Scientist: The target is a ricin B lectin domain-containing protein from Aspergillus: MAAPLNDFNGPGLYLIQVQHSKKYLDLDDSKKANHTKVQQWGSRKHHEDQKWVVAAAGRDEYLILADKAGTYLTAPEKDREPATGNLTSPTDKHVRWKFVYAEDGAYFIHSVAHPNSVLDVKGISQEDGAPVLVFPLNKQKNQQWKLVPTK

The starting minibinder is: DDDEELDAALEEHIEFSYGDYSIEELEAKMRKLLEGFEDPEERERFARAFRRVIKRIEERRRRR

Predicted complex (target, then binder):
């Protein structure tokens, strides 16, 4: 069944807040290195490491780039593994995402590389530093994300 | 229906995340995670899924 259209406020700069813990998608220390850890983390001063450029890439797909590092949120080669930050081709399906409305203003963030899987905070953890996986959809709140505009 | 598939996916995630824990650790983790659920229906559904995983792990460990 077709999901609702992605009706967030369009491409822009966002905080990406997971709904079970209310923590933020966070690139570890905004490192530029490939395979940099992507995690949940509570609010940092000025949301350093937690701002993401969401850019339309065609075919209802989006790129999600760390604002400071300039690298891409990247799905792993294998499903059920962590997402990371990497510099790679913007046409690589591993850096492409789809937003599918969930509930209460939140979205599932589907991997184009792994179509049945979404961004997921491992273990439904409440802890800072918990890794963010690409894991099969189960619709729990640790798979639901609000895109909070920032300027 | 879709609920059975979603429950199985949740159980897989629980086992993926915590399957190496002792039974005592699993029960403690479940209780701690349940504190984060505000909605009673969601909390109960999660508790049932977690308990099914614990039981399955317990049974597998006895058979080895």
């Amino acid at each position: 069944m077709a999901a609702p259209l992605n009706d967030f406020n369009g491409p822009g700069l966002y905080l990406i807040q997971v709904q079970h813990s209310k923590k933020y998608l966070d690139l570890d220390d905004s490192k530029k290195a490939n395979h940099t850890k992507v995690q949940q983390w509570g609010s940092r001063k000025h949301h350093e490491d937690q701002k993401w450029v969401v850019a339309a890439a065609g075919r209802d797909e989006y790129l999600i780039l760390a604002d400071k590092a300039g690298t891409y949120l990247t799905a792993p080669e294998k499903d059920r593994e962590p997402a990371t930050g990497n510099l790679t081709s913007p046409t690589d399906k591993h850096v492409r995402w789809k937003f599918v409305y969930a509930e209460d203003g939140a979205y599932f963030i589907h991997s184009v590389a792994h179509p049945n899987s979404v961004l997921d905070v491992k273990g439904i953890s409440q802890e800072d530093g918990a890794p963010v996986l690409v894991f099969p959809l189960n619709k729990q709140k640790n798979q639901q994300w609000k895109l909070v505009p920032t300027k | 229906d879709d609920d059975e598939e979603l429950d199985a996916a949740l159980e897989e995630h629980i086992e993926f995340s915590y399957g190496d824990y002792s039974i005592e650790e699993l029960e403690a983790k479940m209780r701690k995670l349940l504190e984060g659920f505000e909605d009673p229906e969601e909390r109960e559904r999660f508790a049932r899924a977690f308990r099914r995983v614990i039981k399955r792990i317990e049974e597998r460990r006895r058979r080895r």

Colleague: All structures and outcomes here are computed predictions, with nothing measured in a lab.

Scientist: Is the first step, L10Y in the binder, harmful or helpful?

Colleague: Very harmful, the prediction says. L10, in helix 1, rests against target Q140, and with tyrosine the binder has no reliable placement. The larger ring may not fit there.

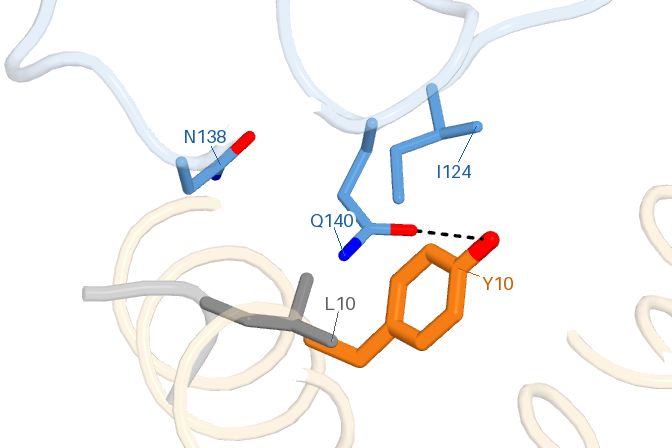
L10Y near target I124, N138 and Q140, with the old side chain gray, the new one orange and target residues blue. Only one of the repeated predictions is pictured each time, with dashes for its possible hydrogen bonds; only those that persist from model to model count as bonds in the text.

Scientist: Does L33M undermine what the template, our best design so far, does well?

Colleague: Yes, it is predicted to undermine it badly. L33, in helix 2, only grazes target G123 and I124, yet methionine leaves the docking uncertain. Such light contact hardly explains so large a loss.

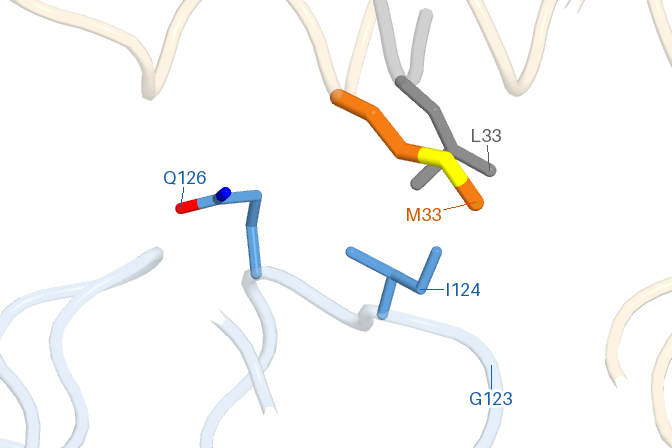
L33M beside target G123, I124 and Q126.

Scientist: Might F16N be expected to bind more poorly?

Colleague: No, similar binding is predicted, and the template stays. The ring of F16 in helix 1 lies against target R80, L133 and F135. Asparagine keeps only F135, while binder E12 settles against R80, perhaps compensating.

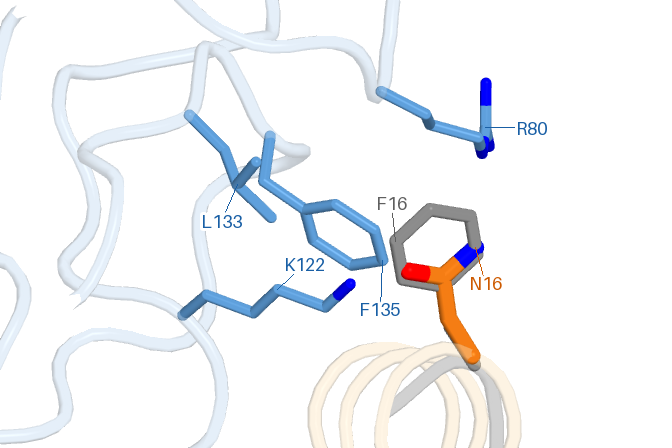
F16N with target R80, L133 and F135.

Scientist: What does S17Q do to binding strength?

Colleague: Predicted strength falls sharply. S17, in helix 1, hydrogen-bonds to the backbone of target G123, and the variant finds no dependable position. Glutamine can form hydrogen bonds too, but may be too long for so close an approach.

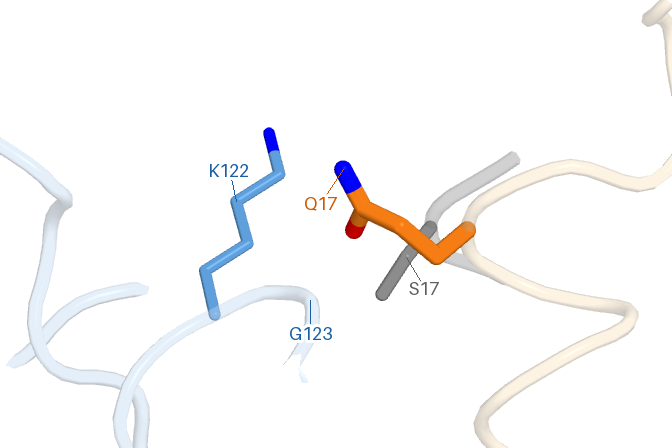
S17Q beside target K122 and G123.

Scientist: Does L33R enhance binding?

Colleague: No, it greatly reduces predicted binding. Leucine's light touch on target G123 and I124 gives way to an uncertain complex. Since uncharged methionine also fails, leucine's branched shape may matter, possibly for the binder's own packing.

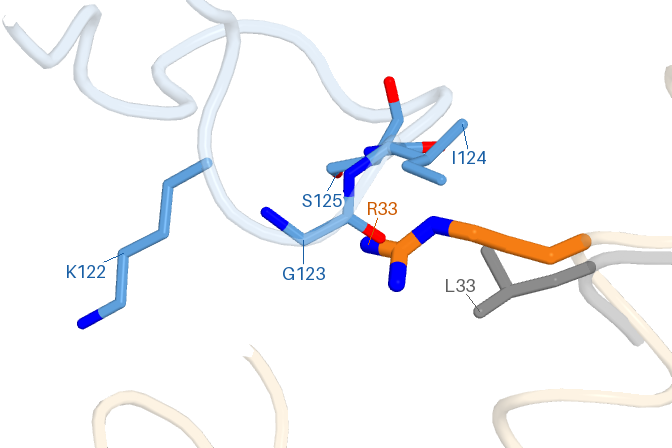
L33R, overlaid on the earlier design's pose, with target K122, G123, I124 and S125.

Scientist: Does E42Y weaken or strengthen the association?

Colleague: It weakens the modelled association severely. E42, in helix 3, forms a salt bridge with target K141, though it also sits near the like-charged E103. Tyrosine yields no trustworthy arrangement, so the lost charge or the added bulk could be responsible.

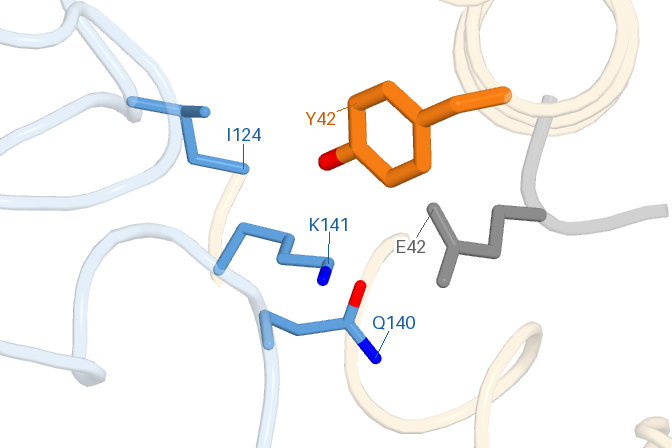
E42Y with target I124, Q140 and K141.

Scientist: Is L10I helpful or harmful?

Colleague: Very harmful, apparently. Leucine meets target Q140, whereas its isomer leaves the predicted docking unsettled. Isoleucine branches nearer the backbone and suits helices less well. Together with L10Y, this suggests that being hydrophobic isn't enough here.

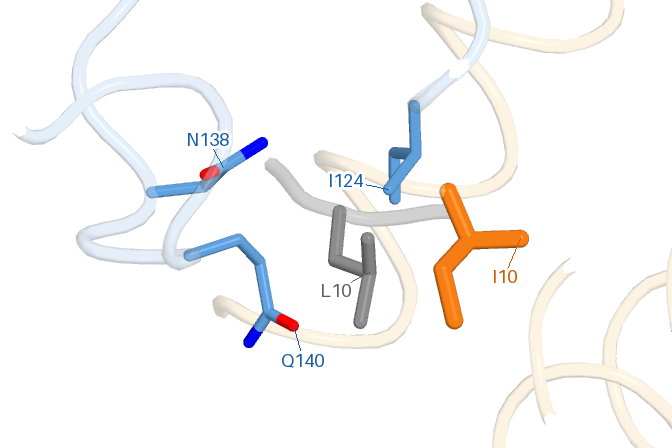
L10I, overlaid on the earlier design's pose, with target I124, N138 and Q140.

Scientist: Does A9L undermine the template?

Colleague: Yes, heavily, in the prediction. Either residue touches target N138 from helix 1. Binder E42 is no longer near target E103, but binder R45 now approaches target K141, another positive charge. The extra bulk may shift the binder, though the contacts don't settle the cause.

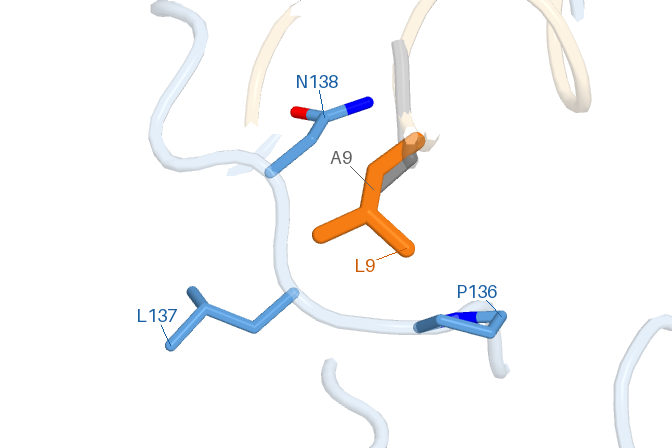
A9L beside target P136, L137 and N138.

Scientist: Might H13E bind more poorly?

Colleague: No, it is expected to bind better, and it becomes the template. H13, in helix 1, hydrogen-bonds to target D120 and the G123 backbone. Glutamate bonds to target N138 and N142 instead, keeping the contact with F135. A carboxylate readily accepts hydrogen bonds from asparagine amides, which seemingly outweighs having the negative D120 nearby. Binder L33 and F37 also gain contact with target I124 and H20 respectively, while binder L6 leaves N138, and binder E42 trades target E103 for D104 as its acidic neighbor.

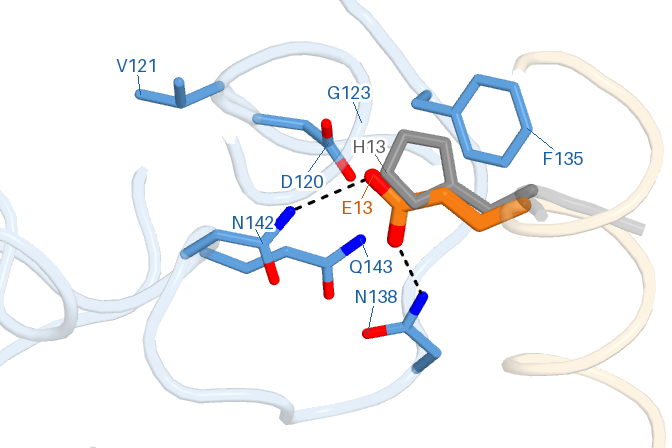
H13E among target D120, G123, F135, N138 and N142.

Scientist: With E13 in place, how does E42D affect binding strength?

Colleague: Predicted strength increases, so the template now carries both substitutions. Like glutamate, aspartate lies against target K141, forms a salt bridge with it and sits near D104. The shorter side chain may hold that charge pair with less flexibility, but the unchanged contacts offer no clear explanation.

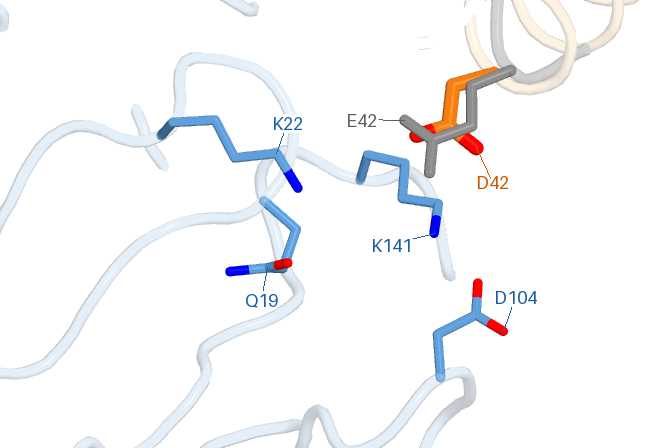
E42D with target K22, D104 and K141.

Scientist: Does V53A enhance binding?

Colleague: No, it reduces predicted binding. Neither residue keeps a steady contact with the target from this spot in helix 3, although binder L6 regains target N138. Trimming valine might loosen the binder's own packing.

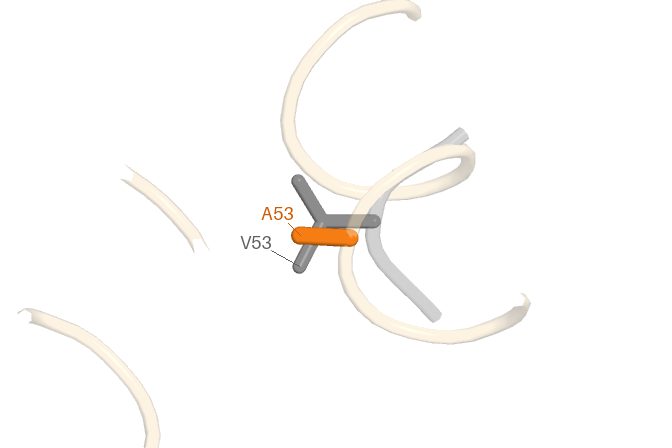
V53A, with no target residue close enough to draw.

Scientist: Does L6A weaken or strengthen the association?

Colleague: Neither, as modelled, so the template keeps L6. From helix 1, leucine touches target K139, and alanine touches both N138 and K139. Binder A9, L10 and E12 gain contacts with target P136, N138 and R80 respectively, while binder F16, L33 and F37 lose theirs with R80, I124 and H20. The gains and losses may cancel.

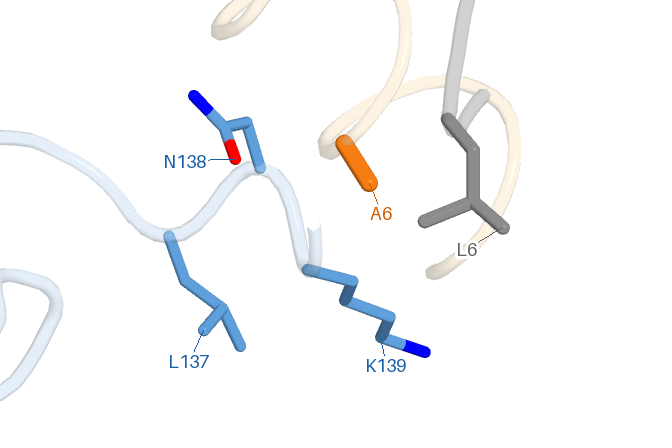
L6A beside target L137, N138 and K139.

Scientist: Is the next step, L33W, harmful or helpful?

Colleague: Very harmful, by the prediction. Leucine sits against target I124, whereas tryptophan lies along the polar S125, Q126 and E127. Binder L10 picks up I124 and binder K32 reaches E127, but binder F37 and D42 no longer nestle against target H20 and K141. The bulky ring probably pushes the binder out of its seat.

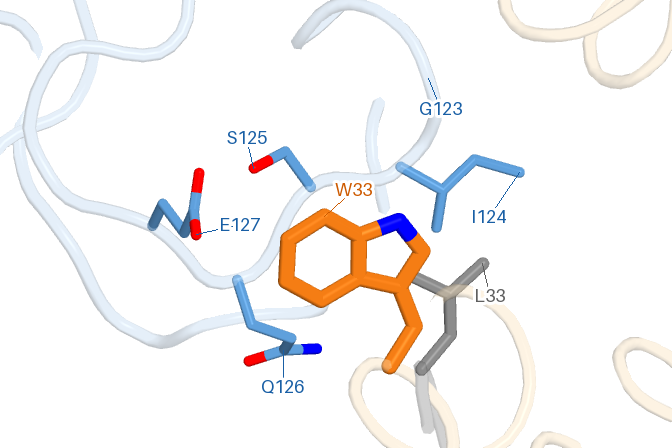
L33W with target I124, S125, Q126 and E127.

Scientist: Does E58L undermine the template?

Colleague: No, it is predicted to keep pace, though it isn't carried forward. Neither side chain engages the target steadily from this part of helix 3, which may be why swapping a charge for a hydrophobic group matters little.

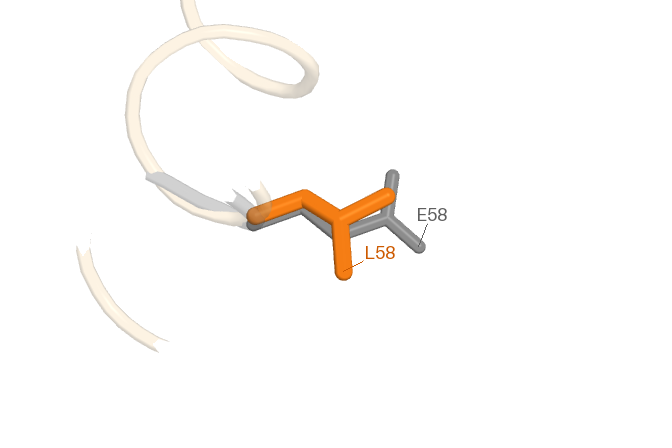
E58L, with no target residue near enough to show.

Scientist: Might G36Q bind more poorly?

Colleague: Yes, far poorer binding is expected. G36, in helix 2, just brushes target H20 and Q126. Glutamine leans on Q126, and binder L33 loses target I124, despite new contacts for binder L6 and E12. Having no side chain may be what lets helix 2 come close.

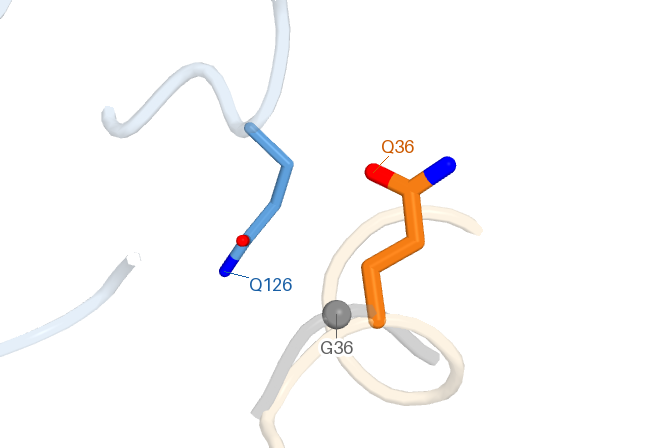
G36Q beside target Q126.

Scientist: What is the impact of F46V on binding strength?

Colleague: Computed strength drops steeply. Both residues reach target I124 from helix 3, and binder F37 now touches it too. However, binder D42 stops packing against target K141, and binder R45 loses its salt bridge with target E103. The large ring plausibly fills space that keeps this helix in position.

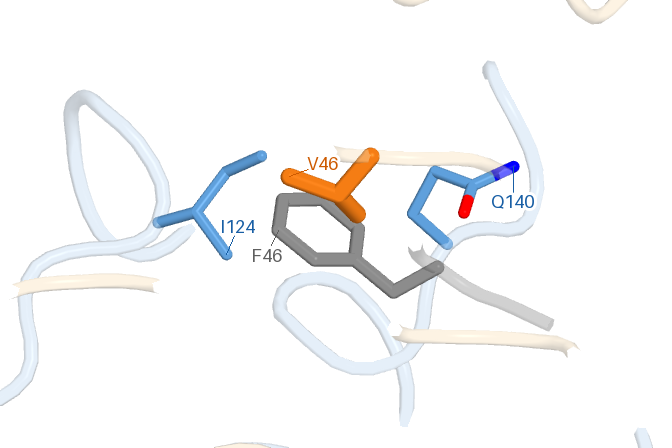
F46V with target I124 and Q140.

Scientist: Does F37L enhance binding?

Colleague: No, predicted binding is reduced. This loop position meets target H20 with either side chain, but binder D42 loses its snug contact with target K141. A flat ring may suit the histidine better and steady the loop leading into helix 3.

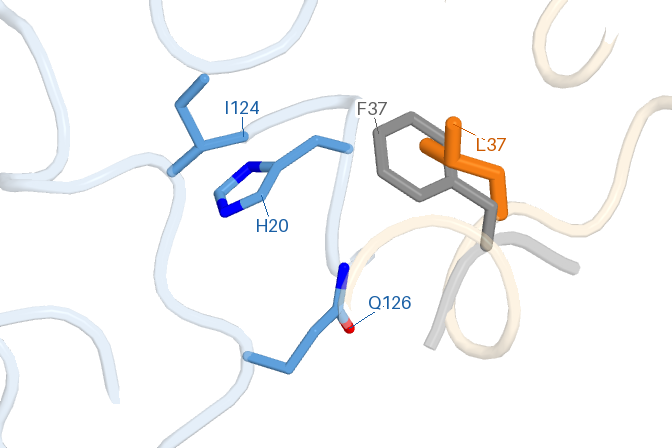
F37L with target H20, I124 and Q126.

Scientist: Which design is best overall?

Colleague: The one carrying H13E and E42D, predicted to bind far better than the start, with a confidently modelled interface: DDDEELDAALEEEIEFSYGDYSIEELEAKMRKLLEGFEDPEDRERFARAFRRVIKRIEERRRRR

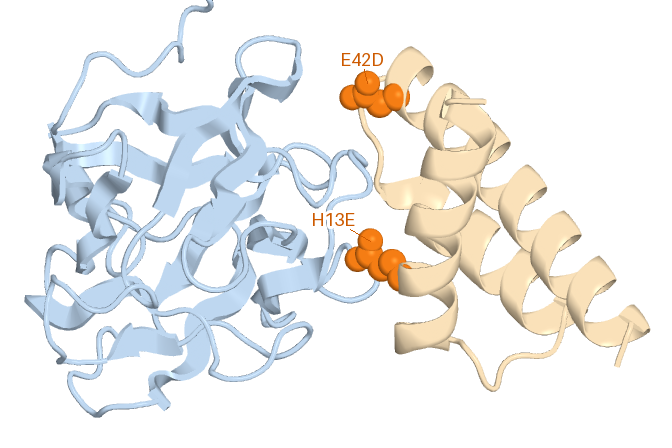
The whole final complex, with the target pale blue, the binder pale orange and the side chains from H13E and E42D as orange spheres.

Scientist: What does this target want from a binder?

Colleague: The predictions favor glutamate at binder position 13, hydrogen-bonding to target N138 and N142, and aspartate at 42, paired with target K141. They also favor hydrophobic side chains of particular shapes: leucine at 33 and phenylalanine at 46 against target I124, leucine at 10 against Q140, and phenylalanine at 37 against H20. Binder E12 and R45 form salt bridges with target R80 and E103, and binder Y18 bonds to the G123 backbone, though no step tests these positions.

The predictions argue against enlarging binder A9, S17 or G36, shrinking F46 or V53, or putting tyrosine at 42. Even conservative substitutions at L10 and L33 fare badly. Positions 6, 16 and 58 look more forgiving, each on the evidence of a single substitution.